Mutating an antibody Fv against ribosomal protein eS24

The starting design is an antibody Fv, a pair of heavy-chain and light-chain variable domains, with no well-defined placement on its target, small ribosomal subunit protein eS24 from Hadesarchaea archaeon. All structures here are computed, so every effect on binding is a prediction rather than a measurement.

Target: MEIRVVERKENPLVGREEIRFEVLHPGEATPSRQAVRSQLASLLGAEEDLLVILRLRTHQGSSTTLGLAHLYRSPEILSKFAPKHLLQRGVKKEEGEKKEEKKEGGEKGGEG

Starting design: VH: EVQLVESGPSLVKPSQTLSLTCSVTGDSITSVSWNWIRKFPGNKLEFMGYISFRGRTKYKPSLKSRISITRDTSKNQYFLQLNSVTAEDTATYYCARQQRGRFRLGNGLEYWGQGTSVTVSS VL: DIQMTQTTSSLSASLGDGITISCRASQDIINFLNWYQQKPDGTVKLLIYYANKLASGVPSRFSGSGSGTDYSLTISNLEQEDIATYFCQQVRGYSRTFGGGTKLEIK

Predicted starting complex, target first:
Amino acid sequence: MEIRVVERKENPLVGREEIRFEVLHPGEATPSRQAVRSQLASLLGAEEDLLVILRLRTHQGSSTTLGLAHLYRSPEILSKFAPKHLLQRGVKKEEGEKKEEKKEGGEKGGEG
Amino acid sequence: EVQLVESGPSLVKPSQTLSLTCSVTGDSITSVSWNWIRKFPGNKLEFMGYISFRGRTKYKPSLKSRISITRDTSKNQYFLQLNSVTAEDTATYYCARQQRGRFRLGNGLEYWGQGTSVTVSS
Amino acid sequence: DIQMTQTTSSLSASLGDGITISCRASQDIINFLNWYQQKPDGTVKLLIYYANKLASGVPSRFSGSGSGTDYSLTISNLEQEDIATYFCQQVRGYSRTFGGGTKLEIK
Repeated sequence: MEIRVVERKENPLVGREEIRFEVLHPGEATPSRQAVRSQLASLLGAEEDLLVILRLRTHQGSSTTLGLAHLYRSPEILSKFAPKHLLQRGVKKEEGEKKEEKKEGGEKGGEG
Repeated sequence: EVQLVESGPSLVKPSQTLSLTCSVTGDSITSVSWNWIRKFPGNKLEFMGYISFRGRTKYKPSLKSRISITRDTSKNQYFLQLNSVTAEDTATYYCARQQRGRFRLGNGLEYWGQGTSVTVSS
Repeated sequence: DIQMTQTTSSLSASLGDGITISCRASQDIINFLNWYQQKPDGTVKLLIYYANKLASGVPSRFSGSGSGTDYSLTISNLEQEDIATYFCQQVRGYSRTFGGGTKLEIK
């Protein structure tokens, strides 16, 4: 797959960058959210864990997926402003990475 | 002031696993991303991988099949495991802290440990 | 992997001189390039990030320039403490490749 950034807009009030992009995947299945996040972070030179994919939309039969992402300035800002459900969606598709667990059970959100 | 100290064996036999520890003081390992770098005889540097502030790992593709980076946040330590070592893995190994987050400006390694020399030999 | 080339492996210069160290990438790295200094005792210091931004605590006599595939580190008014090996590193992707290094000696 190939990613093209369509628009980038800084939101200094929140401390994030808002990114519209396209994923070109001719002859391929719709890419996973994790694959898109990893490749987009690489393209932007950004820390993957500060990047949140808000929306991925593929029209039926299309080889192009339209996306919206937010890139946060810091872990603290990410924790404060990113939608919590989106932070957790990326975790279930990661292979070979170890989850950090707390003794009190379950995930409580971002690590400090 | 942030300090990083590498520790582990100085000699490892071929085919074994190299295990190194980076002990961090003056900062939390959950604040930024933490890297492993090595320097070969002949002064070539190689990025090996990192563990992010959330515990996600990324590895240099050529090492991906035999490298593992983990952490223990309660001890403020992170670790390198390199499987199936050969003499070509003889190097000085460094841990290093990445710059604190900026939108897309910082991926520099701001603080480095002193390095630990590892020889892979029979 | 993106290859990084520093064609000059060593340089010799006098105190007070200016020098320029070059670094070339095998493909466009869109300014995702860092410069490091490694002293003879093995200590490593980040000098420049994002091609031209000075790292914290680094003297202004160091500067970075370039774009695309061609980047440079300039050191003006060389001092004895500048004896070191200088490395570039691309950070566009996860390969994060270093250049081969340029050793600087001062006469």

Residues are numbered sequentially along each chain, without an antibody numbering scheme. Each round mutates the working design, the best so far, and is compared with it.

Round 1. Heavy-chain F53Y and R56Y, both in CDR-H2, are predicted to diminish binding. They add a hydroxyl to one ring and replace a positive charge with another ring. Neither design docks reliably, so contacts cannot explain the difference.

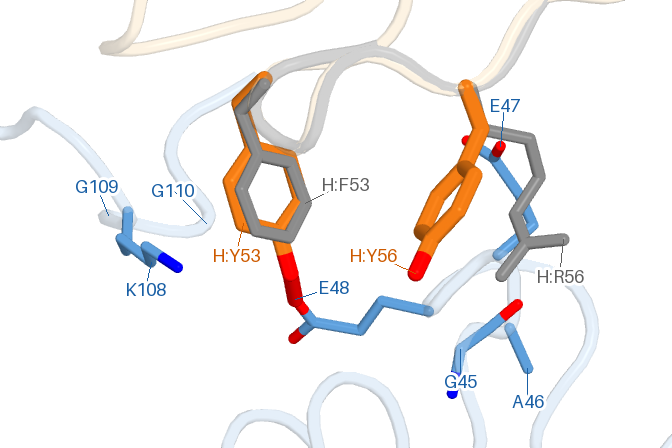
Heavy-chain R56Y and F53Y near target E47 and E48, with the old binder overlaid on the new pose, old side chains gray, new ones orange and target residues blue. In every panel, a dashed line is a polar contact in that particular model; the description keeps to bonds found in a majority of the models.

Round 2. Heavy-chain F53W with light-chain F32Q scores below the starting design. A CDR-H2 ring grows and a CDR-L1 ring gives way to a polar amide, but the placement stays uncertain.

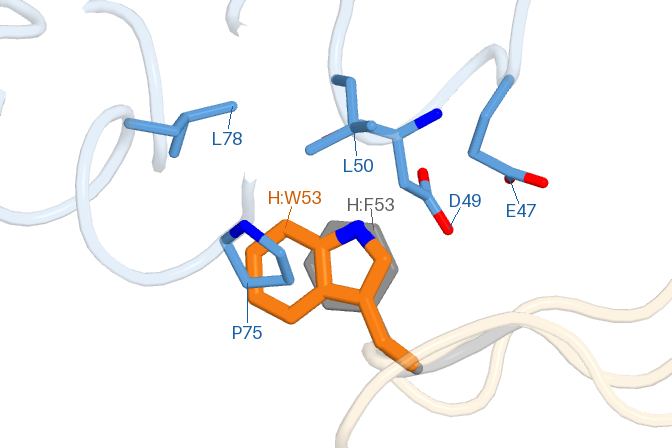
Heavy-chain F53W with target D49, L50, P75 and L78.

Round 3. With heavy-chain F53L and F103Y, predicted binding is weaker. Removing aromaticity in CDR-H2 and adding a hydroxyl in CDR-H3 yields no dependable interface to interpret.

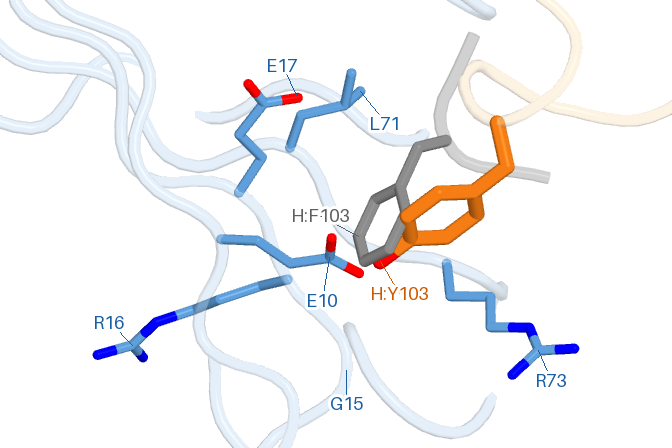
Heavy-chain F103Y with target E10, R16, E17 and R73.

Round 4. Heavy-chain F53P and N107S bring a predicted loss. Proline constrains the CDR-H2 backbone and serine shortens a CDR-H3 side chain, yet the Fv remains unsettled. The starting design is retained.

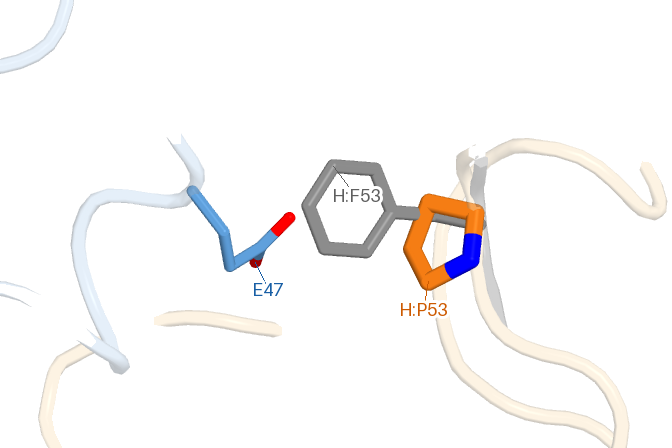
Heavy-chain F53P and target E47, with the old binder overlaid on the new pose.

Round 5. Heavy-chain R56H, R100Y, R102G and R104Y are predicted to boost binding greatly, and all are carried forward. A well-defined pose appears. In CDR-H2, H56 hydrogen-bonds to target D49 and rests against D49 and V91. In CDR-H3, Y100 hydrogen-bonds to target E47 and lies against E47, L50, S74 and P75, a mixed surface suited to a ring with a polar tip. Heavy-chain G102 only grazes target R73, and Y104 has no lasting partner. Shedding arginines may also ease repulsion near R73, though no mutation can be credited alone.

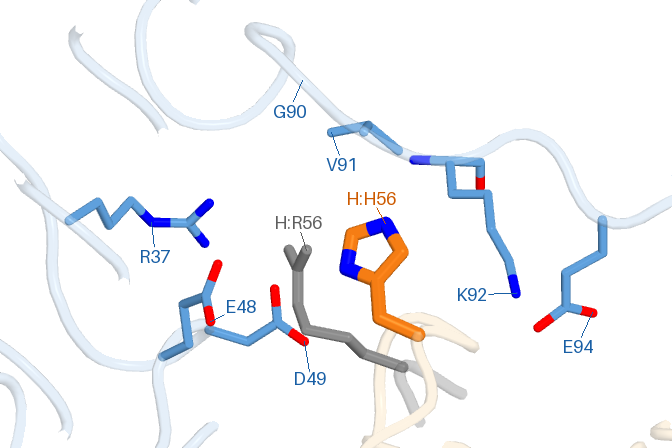
Heavy-chain R56H with target E48, D49, V91 and K92.

Round 6. Heavy-chain S52A, G55Y, F103R and N107R score far below the working design. The pose is no longer reliable. Alanine cannot keep the hydrogen bond from heavy-chain S52 to target D49, and arginine replaces the ring that lay against target G15. Heavy-chain G55 and N107 had no steady contacts, but their replacements add bulk and, at 107, more positive charge. Any of these could contribute.

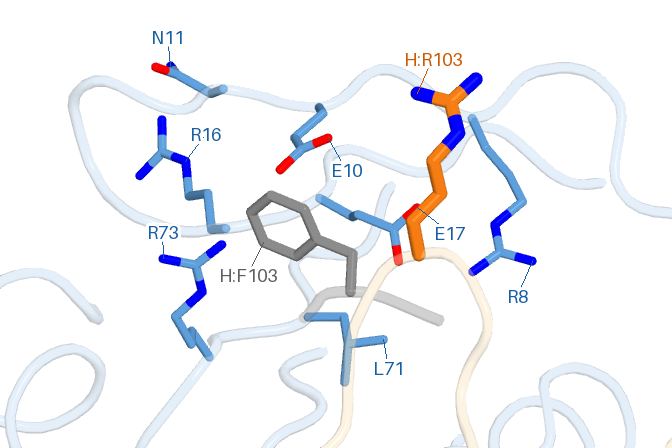
Heavy-chain F103R with target R8, E10, R16 and R73.

Round 7. Predicted binding is stronger with heavy-chain G106S and light-chain F32L, and both enter the working design. Light-chain F32 lay against target L44, whereas the smaller leucine meets G45 in a shifted pose. Heavy-chain 106 has no steady contact before or after. Elsewhere, heavy-chain Q98 gains a hydrogen bond to target E47, and light-chain R92 gains one to the backbone of target L43. The benefit may therefore come from reseating the Fv.

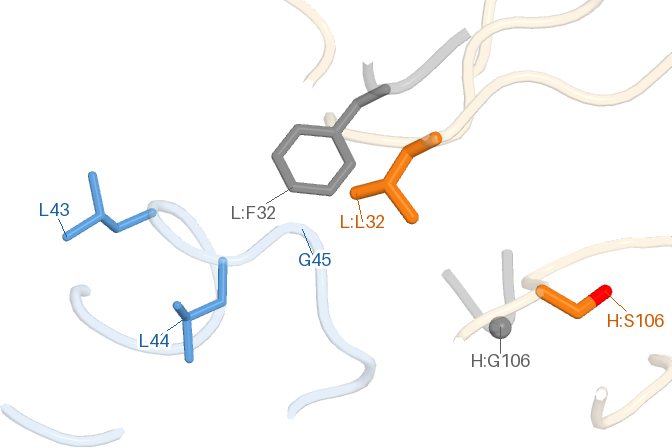
Light-chain F32L and heavy-chain G106S with target L43, L44 and G45.

Round 8. Heavy-chain S31V, S52F and L105V with light-chain R92S give a large predicted loss. The Fv loses its defined placement. Heavy-chain S31 only brushed target P75, but S52 bonded to D49 and L105 rested against A46, while light-chain R92 bonded to the L43 backbone. Losing the serine hydroxyl and shortening two contacting side chains plausibly undermines the fit.

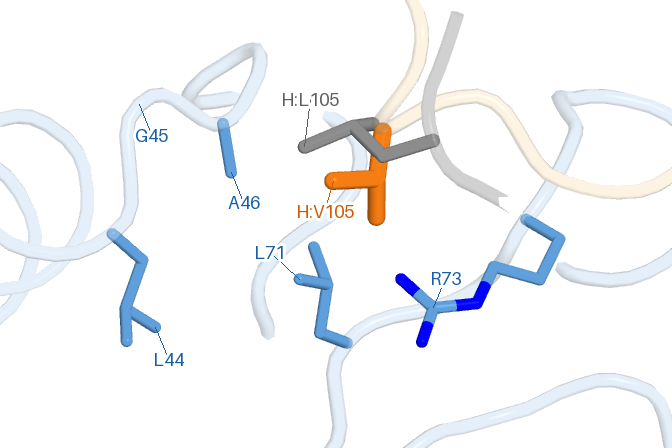
Heavy-chain L105V near target A46 and R73, with the variant overlaid on the earlier pose.

Round 9. Heavy-chain R54N and Y104K are predicted to diminish binding. The shorter asparagine still touches target D49 but loses the arginine's packing and backbone hydrogen bond with target L87. Where heavy-chain Y104 grazed target R73, lysine forms a salt bridge with E10 but approaches the like-charged R8, which may offset it. The pose shifts, and light-chain R92 releases target L43.

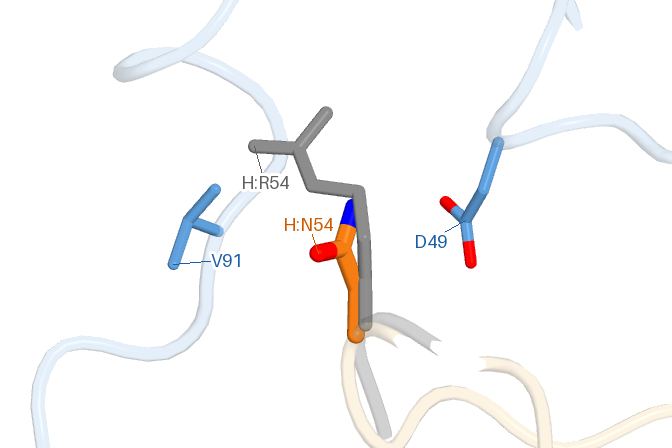
Heavy-chain R54N with target D49 and V91, the old binder overlaid on the new pose.

Round 10. Heavy-chain Q99L and N107L with light-chain R92Q score below the working design. Heavy-chain 99 has no steady contact in either form. Hydrogen bonds from heavy-chain N107 to the target G45 backbone and from light-chain R92 to the L43 backbone give way to glancing contacts. Heavy-chain S52 gains packing against target D49, while F103 loses it against E10. The lost bonds seem poorly compensated.

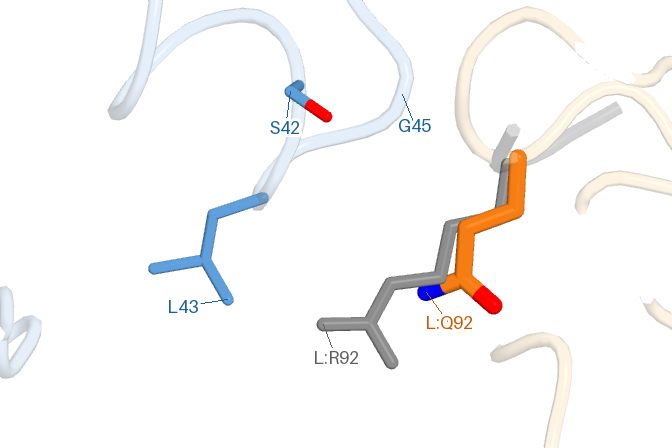
Light-chain R92Q with target S42, L43 and G45.

Round 11. With heavy-chain F53I and Q98H and light-chain L32H, predicted binding is much weaker. No dependable pose survives. Heavy-chain F53 covered target D49, L50, P75 and L78, a largely nonpolar patch that branched isoleucine may fill less well. The histidines also replace heavy-chain Q98, bonded to target E47, and light-chain L32, resting on target G45, so the cause cannot be isolated.

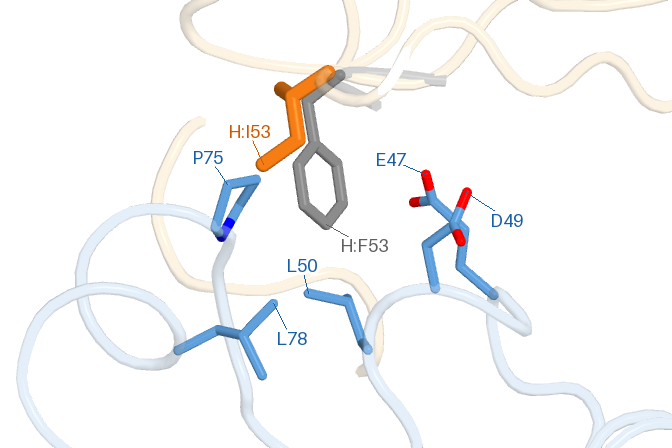
Heavy-chain F53I near target L50, P75 and L78, with the variant overlaid on the earlier pose.

Round 12. Heavy-chain Q98F, N107L and G108A bring a predicted gain and are carried forward. Packing replaces hydrogen bonding: F98 lies against target E47, and L107 covers target G45, A46 and E47, while A108 remains without steady contact. As the pose shifts, heavy-chain V32 reaches target P75 and G101 forms backbone hydrogen bonds with target R73. These gains apparently outweigh lost bonds from heavy-chain H56 to target K92, heavy-chain F103 to R73, and light-chain R92 to L43. N107L also appeared in round 10, so its value may depend on the accompanying mutations.

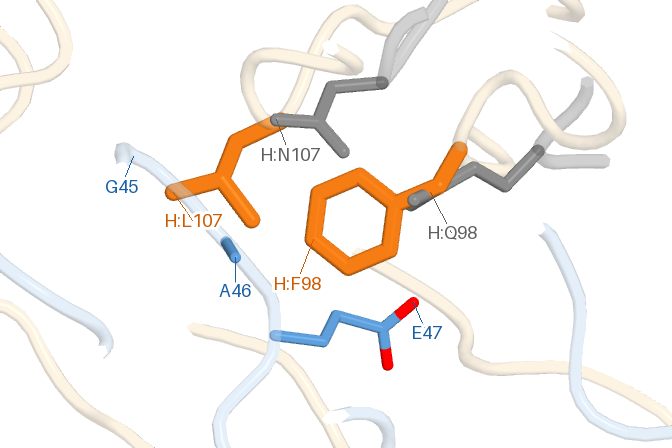
Heavy-chain N107L and Q98F with target G45, A46 and E47.

Round 13. Heavy-chain S33A and F98Y with light-chain L32D are predicted to diminish binding sharply. The placement becomes uncertain. In CDR-H1, alanine removes the hydroxyl that bonded to target E47, while tyrosine adds one to the ring that packed there. Aspartate puts a charge where light-chain L32 met target L44 and G45, probably a poor match for that uncharged surface.

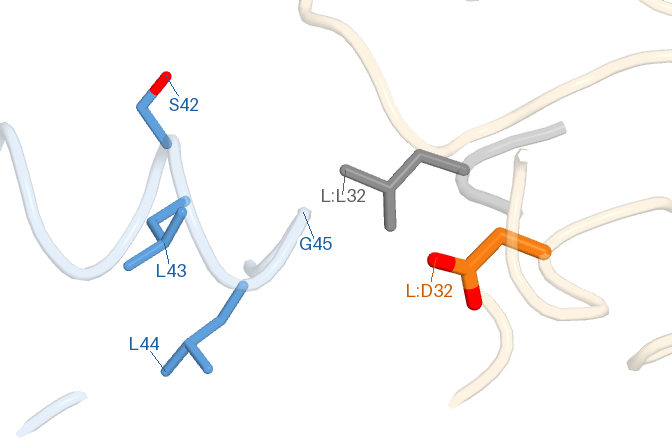
Light-chain L32D with target S42, L43, L44 and G45.

Round 14. Heavy-chain S31L, S52Y and G101W score far below the working design. Each enlarges a small residue, and the pose loses definition. S31 had only skimmed target P75, but S52 bonded to D49 and the G101 backbone bonded to R73. Large rings may prevent such close approaches.

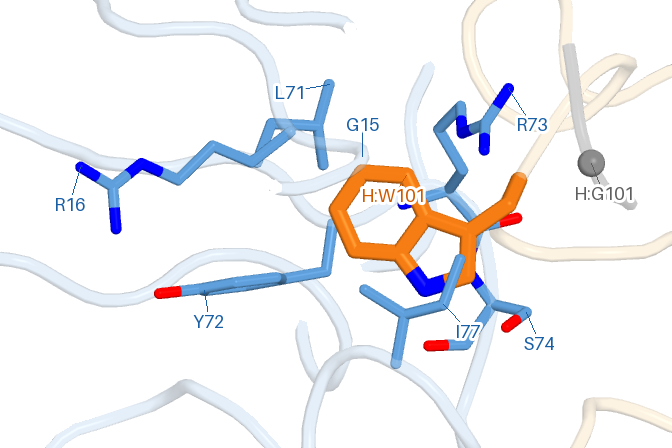
Heavy-chain G101W near target Y72, R73 and S74, with the variant overlaid on the earlier pose.

Round 15. A large predicted loss follows heavy-chain S33A and light-chain L32F. The phenylalanine keeps the leucine's contacts with target L44 and G45, whereas the alanine loses the hydrogen bond to target E47. In the shifted pose, heavy-chain Y50 bonds to E47, but F98 loses its packing and Y100 its bond there, and V32 leaves target P75. Together with round 13, this suggests that the serine helps organize the contacts around E47, although it is never mutated alone.

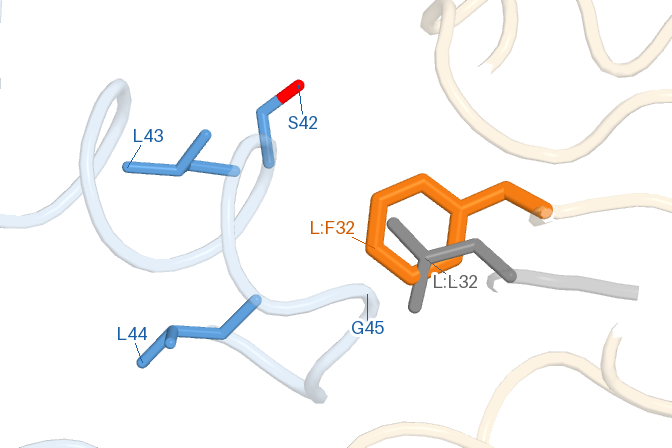
Light-chain L32F with target S42, L43, L44 and G45.

Round 16. Heavy-chain Y100W and L107F with light-chain L32Y make predicted binding far weaker. W100 still lies against target L50, S74 and P75 but loses E47, and F107 keeps A46 and E47 but loses G45. Light-chain Y32 trades packing on target L44 and G45 for a hydrogen bond to R8. The pose shifts, with heavy-chain Y50 engaging target E47 and R54 nearing the like-charged target R37. Heavy-chain V32 and F98 lose their packing, and G101 loses its bond to the target R73 backbone. The larger rings appear to unseat the Fv.

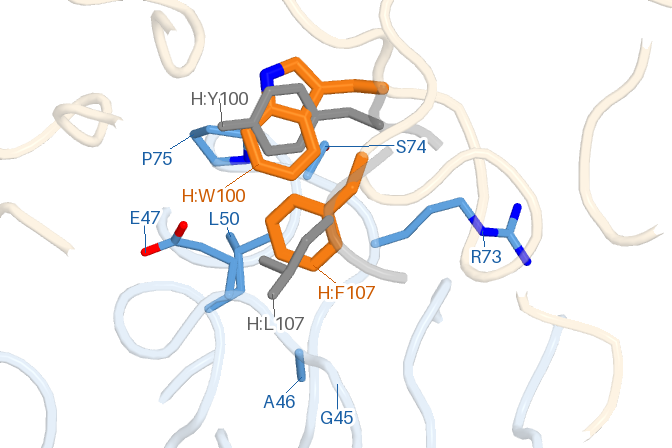
Heavy-chain Y100W and L107F with target G45, E47, L50 and P75.

The best design overall comes from round 12 and includes the mutations of rounds 5 and 7. It scores far above the starting design and has a well-defined predicted interface.

Final design: VH: EVQLVESGPSLVKPSQTLSLTCSVTGDSITSVSWNWIRKFPGNKLEFMGYISFRGHTKYKPSLKSRISITRDTSKNQYFLQLNSVTAEDTATYYCARFQYGGFYLSLALEYWGQGTSVTVSS VL: DIQMTQTTSSLSASLGDGITISCRASQDIINLLNWYQQKPDGTVKLLIYYANKLASGVPSRFSGSGSGTDYSLTISNLEQEDIATYFCQQVRGYSRTFGGGTKLEIK

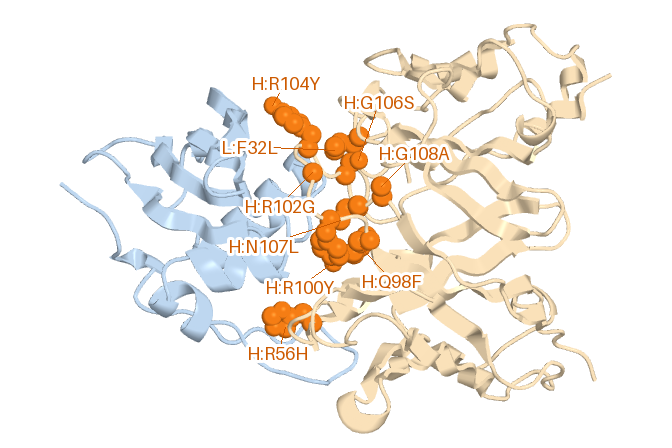
The final complex, with the target pale blue, the binder pale orange and side chains that differ from the start as orange spheres.

The predictions favor an interface centered on target E47 and D49. Around E47, they favor hydroxyl donors at heavy-chain S33 and Y100, with nonpolar packing from F98 and L107. Target D49 takes hydrogen bonds from heavy-chain S52 and H56, flanked by the long R54, which reaches the L87 backbone, and K58, which pairs with E48. The target patch of L50, P75 and L78 suits the ring of heavy-chain F53, with Y100 and V32 alongside.

At the edges, a small heavy-chain G101 bonds to target R73 through its backbone, L105 rests against R73, and the rings of F103 and Y104 cover the region around E10. Target S42 to G45 accepts nonpolar or aromatic packing from light-chain I30, L32 and Y94, plus a backbone bond from R92. Since mutations always come in groups, the cautions are inferences: the predictions disfavor an arginine-rich CDR-H3, loss of the serines at heavy-chain 33 and 52, extra bulk at heavy-chain 100, 101 and 107, and polar, charged or aromatic replacements for light-chain L32.